The target is a secretion system C-terminal sorting domain-containing protein from Rufibacter sp. DG15C: MKHFILLVVVCLSFYQLPAQVRKTAPLPTDLKADAKTEAEPLTVSVFPNPTNGVINISLEGFEGKKTDLRIMNVIGNIVYREVVYDPSNHFVKSVDLNKLAKGLYYVKLDAEEYSEVRKVILR

The starting binder is an antibody Fv: VH: EVQLVESGGGLVQPGGSLRLSCAASGFTVSYSEMHWVRQAPGKGLEWVAYIHPVLSVRYYADSVKGRFTISADTSKNTAYLQMNSLRAEDTAVYYCARGNTDEEDPGGEIIYWGQGTLVTVSS VL: DIQMTQSPSSLSASVGDRVTITCRASQSIYSDLAWYQQKPGKAPKLLIYSASTLQSGVPSRFSGSRSGTDFTLTISSLQPEDFATYYCQQVYRFPFTFGQGTKVEIK

Predicted complex (target, then binder):
């Protein structure tokens, strides 16, 4: 079924959002004709940043990798934690931060060969 | 006023160990993004390690993984780089540095640098 | 790891010249790029962060720009104090790799 191609085209607009969405990675495009590169880079995106309350954490290429997701405040308290035992290859998690104090938060992501941290501002 | 003062450099034989210290003032190391960056004589800058102490987040360059350990001591406001199994290619000036944790415009860039301490690995 | 390819490795220029240094990332790093200046025997100094934002206290003759994965540091009119080595660093994903450096020398 080719309905995914239409969804990918709609997402191209995120590439044109400069300064206000600093850490937004482009959504991957599933181009069946691209047979020369079988391994896509592992990609983590956290958006919007700044956020007014809800962030989306997008993982690309993490299929089958147990992934530990933590969100921490500036003093190290864990305000959100989830372990995703078997993420899909195109995984997105929405996290509601509306009840938290405004300020800087760290999103930490640990998977087998991959460890990454992102900063996000809650306004 | 922010200050970073490195110490502990010196001459060491291959396979030896050395611990570098970075005494900090004007800010709290435990809540900060601390880096080590090295520069071999006549060569460019190489990022070595990162710590955010209260987040328990650590990263290392591939060239030092398994041999170097970054740490911090809250009571002394000091970061450390424990260097084991030293090789001739580890000869460099080692800089302690602090990243940008501005809650209004956070980033990964390094703002504050120490004076550097020289490590020479030679028979 | 993200490779940062910086060019040229060195250049000679006169006071008043326009100098351009480039850095190319091996993959997208968005605008998470910093530029540093280093003089002999000194620690590096931050010039530009977020690809194009001047650090406080940096003269306006310095500017940064981005086109895709290509980044440019420009000195619009070179001054005697600008003879130094310049480094780019990607700060998008650990390890935070540097370019190889560009030495700017007096002609």
């Amino acid at each position: 079924m080719k309905h995914f191609i239409l969804l990918v085209v709609v997402c191209l607009s995120f590439y044109q959002l400069p300064a206000q969405v600093r850490k937004t990675a482009p959504l991957p495009t599933d181009l069946k004709a691209d047979a020369k590169t079988e391994a896509e880079p592992l990609t983590v995106s956290v958006f919007p940043n700044p956020t007014n309350g809800v962030i989306n954490i997008s993982l690309e290429g993490f299929e089958g990798k147990k992934t530990d997701l933590r969100i921490m405040n500036v003093i190290g308290n864990i305000v959100y934690r989830e372990v995703v035992y078997d993420p899909s290859n195109h995984f997105v998690k929405s996290v509601d931060l509306n009840k938290l104090a405004k300020g800087l938060y760290y999103v930490k992501l640990d998977a087998e060969e991959y460890s990454e941290v992102r900063k996000v501002i809650l306004r | 006023e922010v200050q970073l003062v490195e110490s502990g450099g010196g001459l060491v034989q291959p396979g030896g160990s050395l611990r570098l210290s970075c005494a900090a003032s004007g800010f709290t190391v435990s809540y900060s993004e601390m880096h080590w960056v090295r520069q071999a004589p006549g060569k460019g800058l190489e990022w070595v390690a990162y710590i955010h102490p209260v987040l328990s987040v650590r990263y290392y360059a591939d060239s030092v993984k398994g041999r170097f350990t970054i740490s911090a001591d809250t009571s002394k406001n000091t970061a450390y780089l424990q260097m084991n199994s030293l090789r001739a290619e580890d000869t460099a000036v080692y800089y302690c540095a602090r990243g940008n944790t501005d809650e209004e415009d956070p980033g990964g860039e390094i703002i504050y640098w120490g004076q550097g301490t020289l490590v020479t690995v030679s028979s | 790891d993200i490779q940062m390819t910086q060019s040229p490795s060195s250049l000679s220029a006169s006071v008043g010249d326009r100098v351009t240094i480039t850095c190319r990332a091996s993959q997208s790093i968005y605008s998470d790029l910093a530029w540093y200046q280093q003089k002999p025997g000194k620690a590096p100094k931050l010039l530009i962060y977020s690809a194009s934002t001047l650090q406080s206290g940096v003269p306006s003759r310095f500017s940064g720009s981005r086109s895709g994965t290509d980044f440019t540091l420009t000195i619009s009119s070179l001054q005697p104090e600008d003879f130094a080595t310049y480094y780019c660093q990607q700060v998008y994903r650990f390890p935070f790799t540097f370019g190889q450096g560009t030495k700017v020398e007096i002609k």

The site is a strand surface bearing M72, L104, Y106, K108 and the stretch from S115 to I121, bordered by a loop containing I75. The heavy chain covers most of it, while light-chain CDR-L3 lies against E116, V117 and R118. Binder residues carry the prefix H: or L:, target residues have none, and numbering is sequential along each chain. All structures and outcomes here come from computation, and no affinity has been measured. Each mutant is built on, and compared with, the working design, the best one so far.

The first mutant, H:D105Y, replaces a CDR-H3 aspartate that has no stable contact with the target. It underperforms in silico. The tyrosine finds no partner either, but the pose shifts and H:E103 and H:P106 leave L104. A residue outside the interface may therefore still influence how its loop sits.

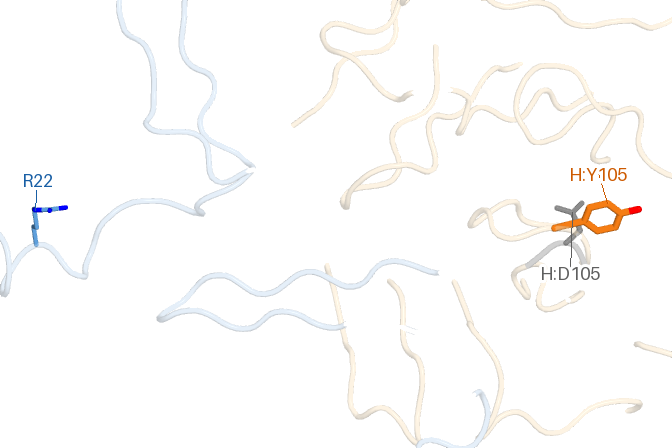
H:D105Y is shown near target R22, with the old side chain gray, the new one orange and target residues blue. Dashes in these pictures mark polar contacts in a single prediction; only those that persist from model to model count as bonds in the text.

In H:L55F + L:Y30T + L:S50A, the CDR-H2 leucine starts out against M72 and Y106, while neither light-chain residue touches the target steadily. The mutant is predicted to bind much more weakly, and no reliable pose emerges. Phenylalanine may crowd the leucine's niche, but the three mutations cannot be judged separately.

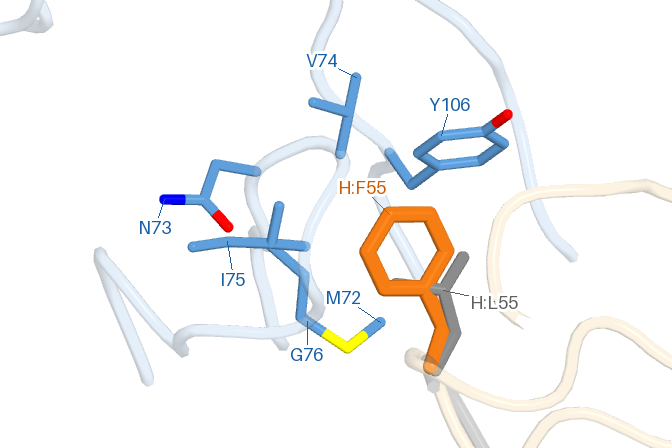
H:L55F is overlaid on the earlier pose beside M72, Y106 and the N73–G76 loop.

L:F94L changes the CDR-L3 phenylalanine that rests on V117. It underperforms badly in silico, leaving the placement of the antibody uncertain. Leucine is also hydrophobic, so that property alone seems insufficient here.

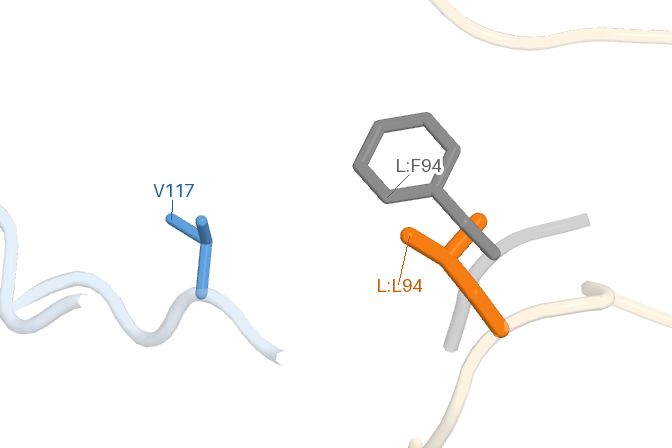
L:F94L is shown with target V117.

H:E33Y + H:V57Q + L:S50Q alters a glutamate that forms a salt bridge with K119, a valine lying against K108, and a serine with no stable contact. Predicted binding is far weaker, with no dependable model of the complex. Loss of the charge pair is a plausible cause, although it is not tested alone.

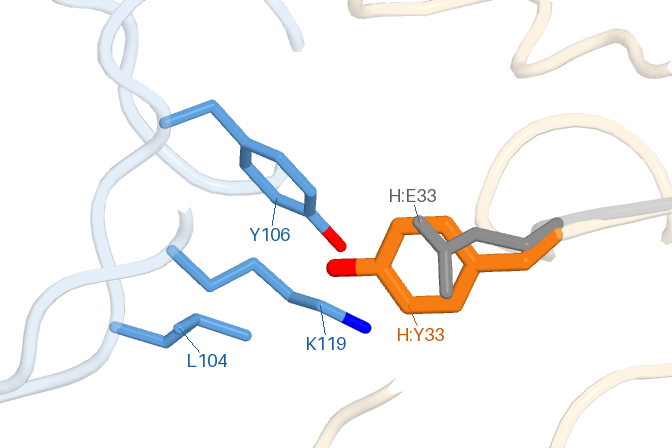
H:E33Y is superimposed on the earlier pose near L104, Y106 and K119.

H:V57F changes only the CDR-H2 valine next to K108. This mutant is predicted to bind much more tightly and becomes the working design. The ring keeps K108 and also reaches M72, Y106 and V117, while H:L55 gains G76 and H:Y59 loses E116. Phenylalanine probably covers a nonpolar patch, including the hydrocarbon stem of the lysine, that valine is too short to span.

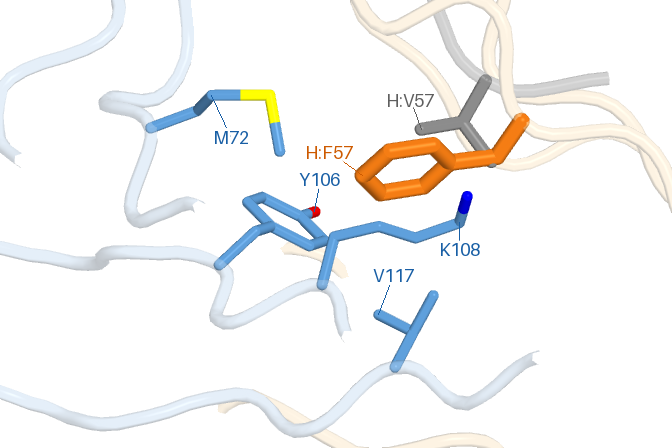
H:V57F is shown among M72, Y106, K108 and V117.

Next, H:H52L replaces the CDR-H2 histidine that lies against Y106. It underperforms the working design in silico. Leucine still touches Y106, but the pose shifts, and H:F57 moves from M72 and Y106 toward S115 and E116. In this background, the new contacts apparently do not repay those lost.

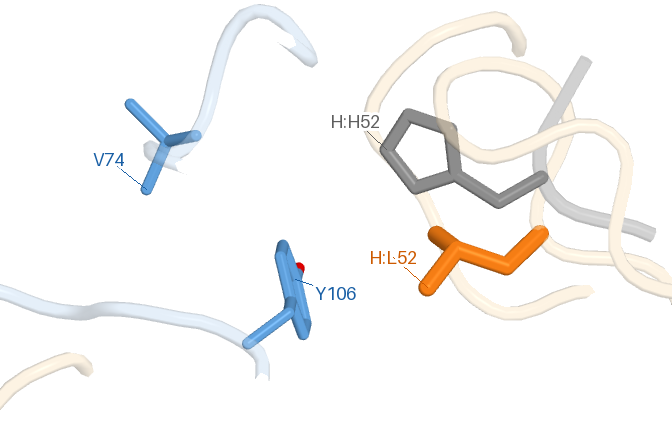
H:H52L is shown beside V74 and Y106.

H:H52Y puts a larger ring at the same Y106 contact. The model predicts much weaker binding. Tyrosine keeps the contact, and in a shifted pose H:E33 gains a hydrogen bond to Y106 and H:E103 reaches V74. These gains do not explain the result, though the added bulk may fit poorly.

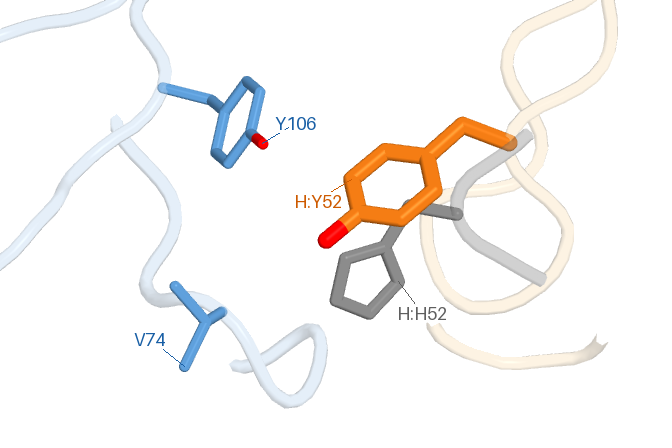
H:H52Y is shown beside V74 and Y106.

H:P106R replaces the CDR-H3 proline that sits on L104, K119 and I121. The mutant is predicted to bind more weakly. Arginine hydrogen-bonds to the N49 backbone and, through its own backbone, to K119, but it gives up L104 and I121, and H:N100 loses its backbone bond to K119. A long, positive side chain may be ill suited to this spot beside a lysine.

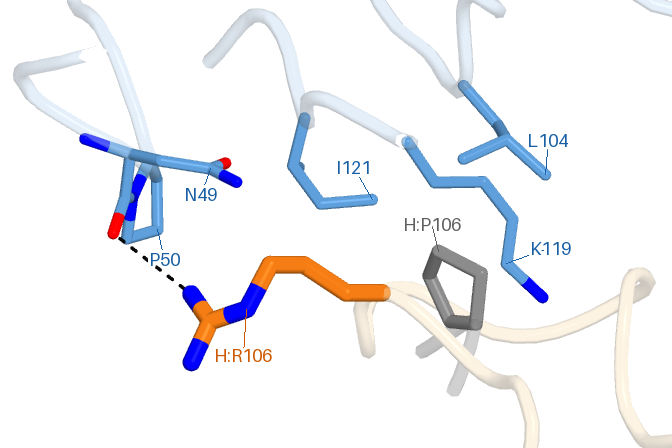
H:P106R is shown with N49, P50, L104, K119 and I121.

H:F57P exchanges the ring spanning M72, Y106, K108 and V117 for proline. It underperforms by a wide margin in silico and yields no trustworthy pose. Proline lacks the reach of phenylalanine and may also distort the CDR-H2 backbone.

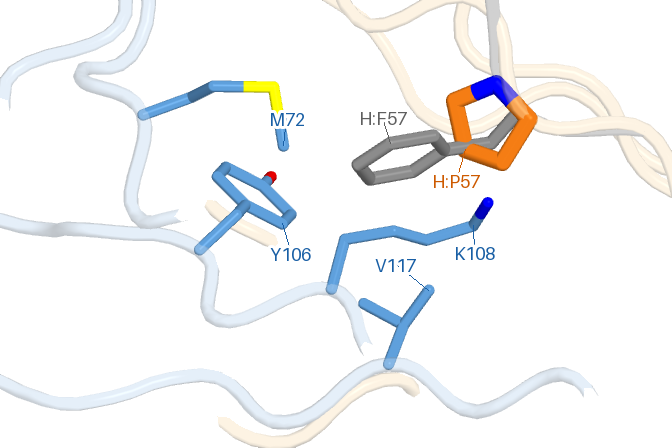
H:F57P is overlaid on the earlier pose with M72, Y106, K108 and V117.

H:F57A trims the same ring to a methyl group. Predicted binding is again far weaker. Alanine only grazes K108 and V117, the pose shifts, and L:R93 loses its salt bridge with E116. Taken with valine and proline, this suggests that the position needs a large side chain to cover the patch.

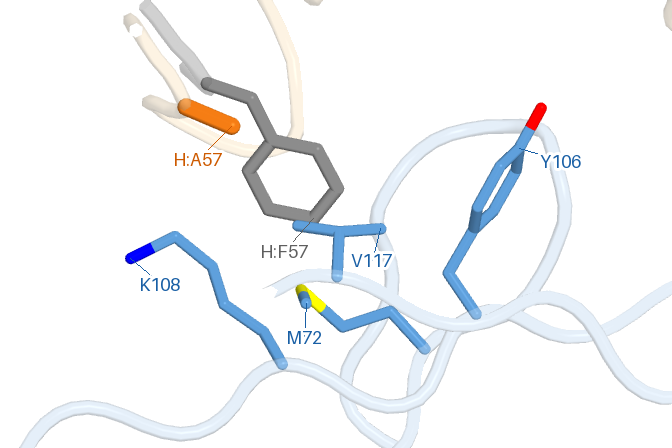
H:F57A is shown with M72, Y106, K108 and V117.

H:G108N adds a side chain to a CDR-H3 glycine that only brushes K119. It outperforms the working design in silico and is carried forward. The asparagine hydrogen-bonds to K119, with no other contact changes evident. Its amide probably gives the lysine an extra partner without disturbing the surroundings.

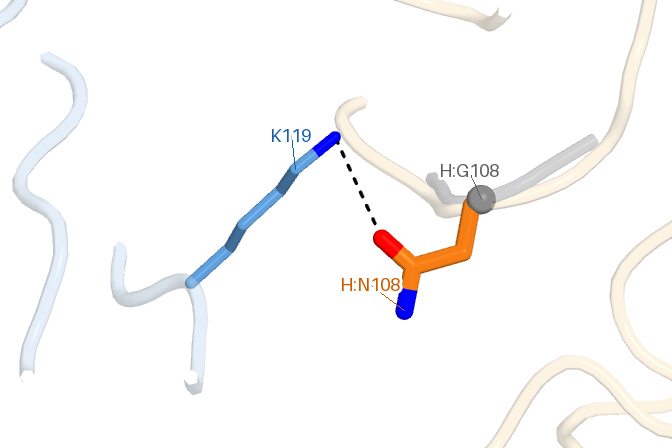
H:G108N is shown with target K119.

L:F94R replaces a phenylalanine that, in the present working design, no longer touches the target steadily. Predicted binding is essentially unchanged, and the mutation is not kept. The new residue hydrogen-bonds to the V117 backbone, but the pose shifts and neighboring L:R93 loses its salt bridge with E116. Gain and loss may roughly cancel.

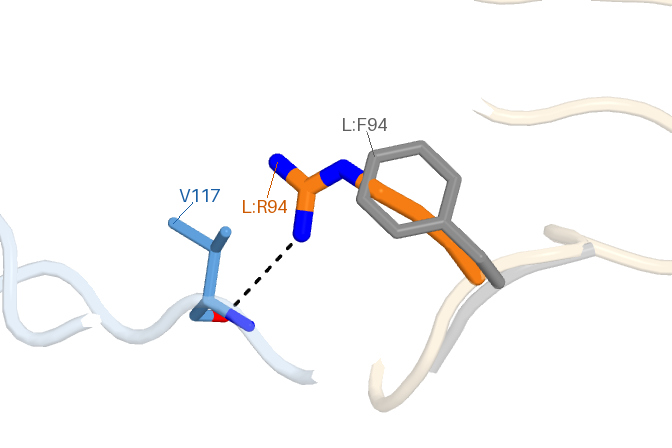
L:F94R is shown with target V117.

H:Y59V + H:E104V + H:N108W changes a tyrosine that hydrogen-bonds to S115 and lies against S115 and V117, a glutamate that skims I121, and the asparagine bonded to K119. The combination is predicted to bind far more weakly. H:V59 has no stable contact, H:V104 still only skims I121, and H:W108 trades the hydrogen bond for packing against V117 and K119. The pose shifts, taking H:F57 off M72 and Y106. The lost hydrogen bonds may contribute, but no single mutation can be blamed.

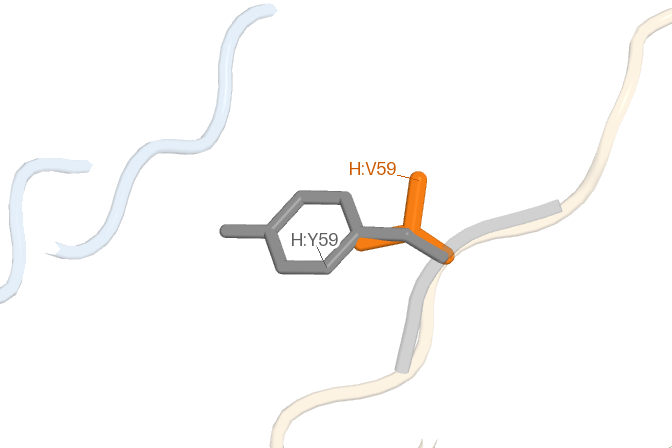
H:Y59V is shown with the old binder laid onto the new pose and no target residue near enough to draw.

H:H52L + H:P106S + L:F94R alters the histidine on Y106, the proline on L104, K119 and I121, and the phenylalanine that lacks a steady partner. This mutant outperforms in silico and becomes the working design. H:L52 stays on Y106, and H:S106 hydrogen-bonds to N49 while keeping K119 and I121. L:R94 forms a salt bridge with E116 and bonds to the V117 backbone, despite the like charge of R118 nearby.

The pose shifts too: H:F57 exchanges M72 and Y106 for S115 and E116, H:L55 gains V117, and H:Y59 loses its bond to S115. Alone, H:H52L was unfavorable and L:F94R neutral, while H:P106S has no separate test. The gain could come from the serine or from the mutations acting together.

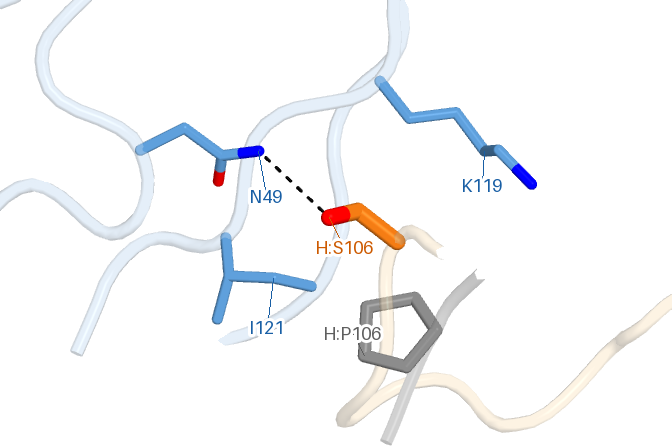
H:P106S is shown near N49, K119 and I121, with the old binder laid onto the new pose.

H:Y59I + H:N108I + L:R93K replaces a tyrosine now resting on E116, the asparagine bonded to K119, and an arginine that lies along R118 and hydrogen-bonds to the V44 backbone. Much weaker binding is predicted. In a shifted pose, H:I59 only grazes S115, H:I108 has no steady contact, and L:K93 just brushes P41 and L42. All three positions lose their partners, so the cost may be shared.

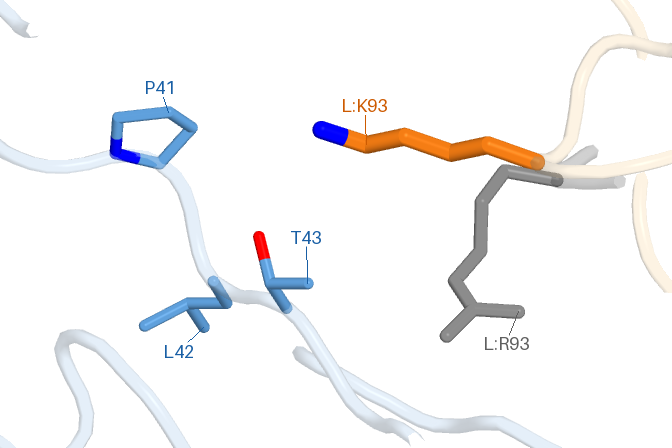
L:R93K is shown near P41, L42 and T43, with the old binder laid onto the new pose.

L:R94N shortens and neutralizes the arginine that engages E116 and the V117 backbone. It underperforms severely in silico. Asparagine makes no stable contact, the pose shifts, and H:S106 loses N49 and K119. The arginine's reach and charge probably help hold this arrangement together.

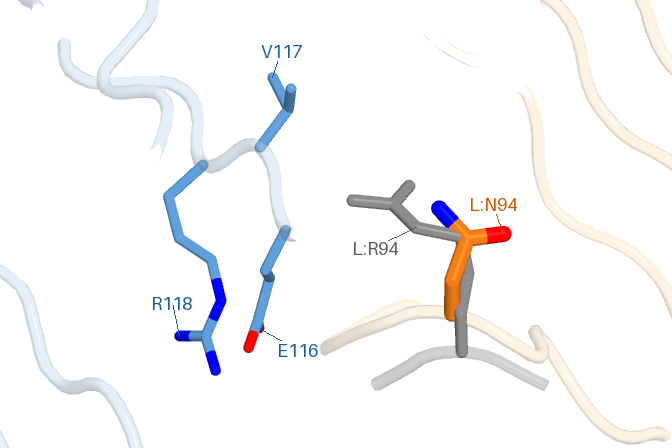
L:R94N is shown with E116, V117 and R118.

The best design overall carries H:H52L + H:V57F + H:P106S + H:G108N + L:F94R. It has a confidently modelled interface and is predicted to bind much more tightly than the starting antibody.

Its sequence is: VH: EVQLVESGGGLVQPGGSLRLSCAASGFTVSYSEMHWVRQAPGKGLEWVAYILPVLSFRYYADSVKGRFTISADTSKNTAYLQMNSLRAEDTAVYYCARGNTDEEDSGNEIIYWGQGTLVTVSS VL: DIQMTQSPSSLSASVGDRVTITCRASQSIYSDLAWYQQKPGKAPKLLIYSASTLQSGVPSRFSGSRSGTDFTLTISSLQPEDFATYYCQQVYRRPFTFGQGTKVEIK

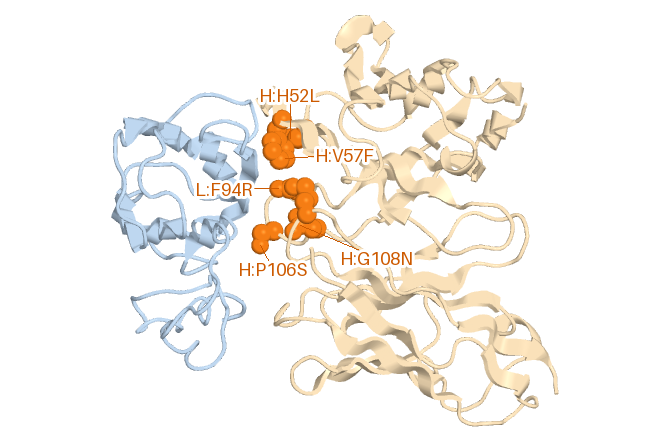
The final complex shows the target in pale blue, the binder in pale orange and the mutated side chains as orange spheres.

For this target, the predictions favor a large aromatic side chain at H:57, over K108 and V117, supported by aliphatic residues at H:52 and H:55 against Y106 and M72. H:Y31 and H:V54 cover I75 in both the starting and final models. Around K119, they favor oxygen-bearing partners: a carboxylate at H:33, an amide at H:108 and the backbone of H:G107. In the final pose, a small polar residue at H:106 reaches N49, and arginine at L:94 pairs with E116. The leucine at H:52, serine at H:106 and arginine at L:94 are best kept as a set, since their benefit appears only in combination.

The predictions disfavor small residues or proline at H:57, tyrosine at H:52 or H:105, arginine at H:106, and leucine or asparagine at L:94. Replacing H:E33, H:L55, H:Y59, H:N108 or L:R93 also looks risky, although that evidence comes only from combined mutants.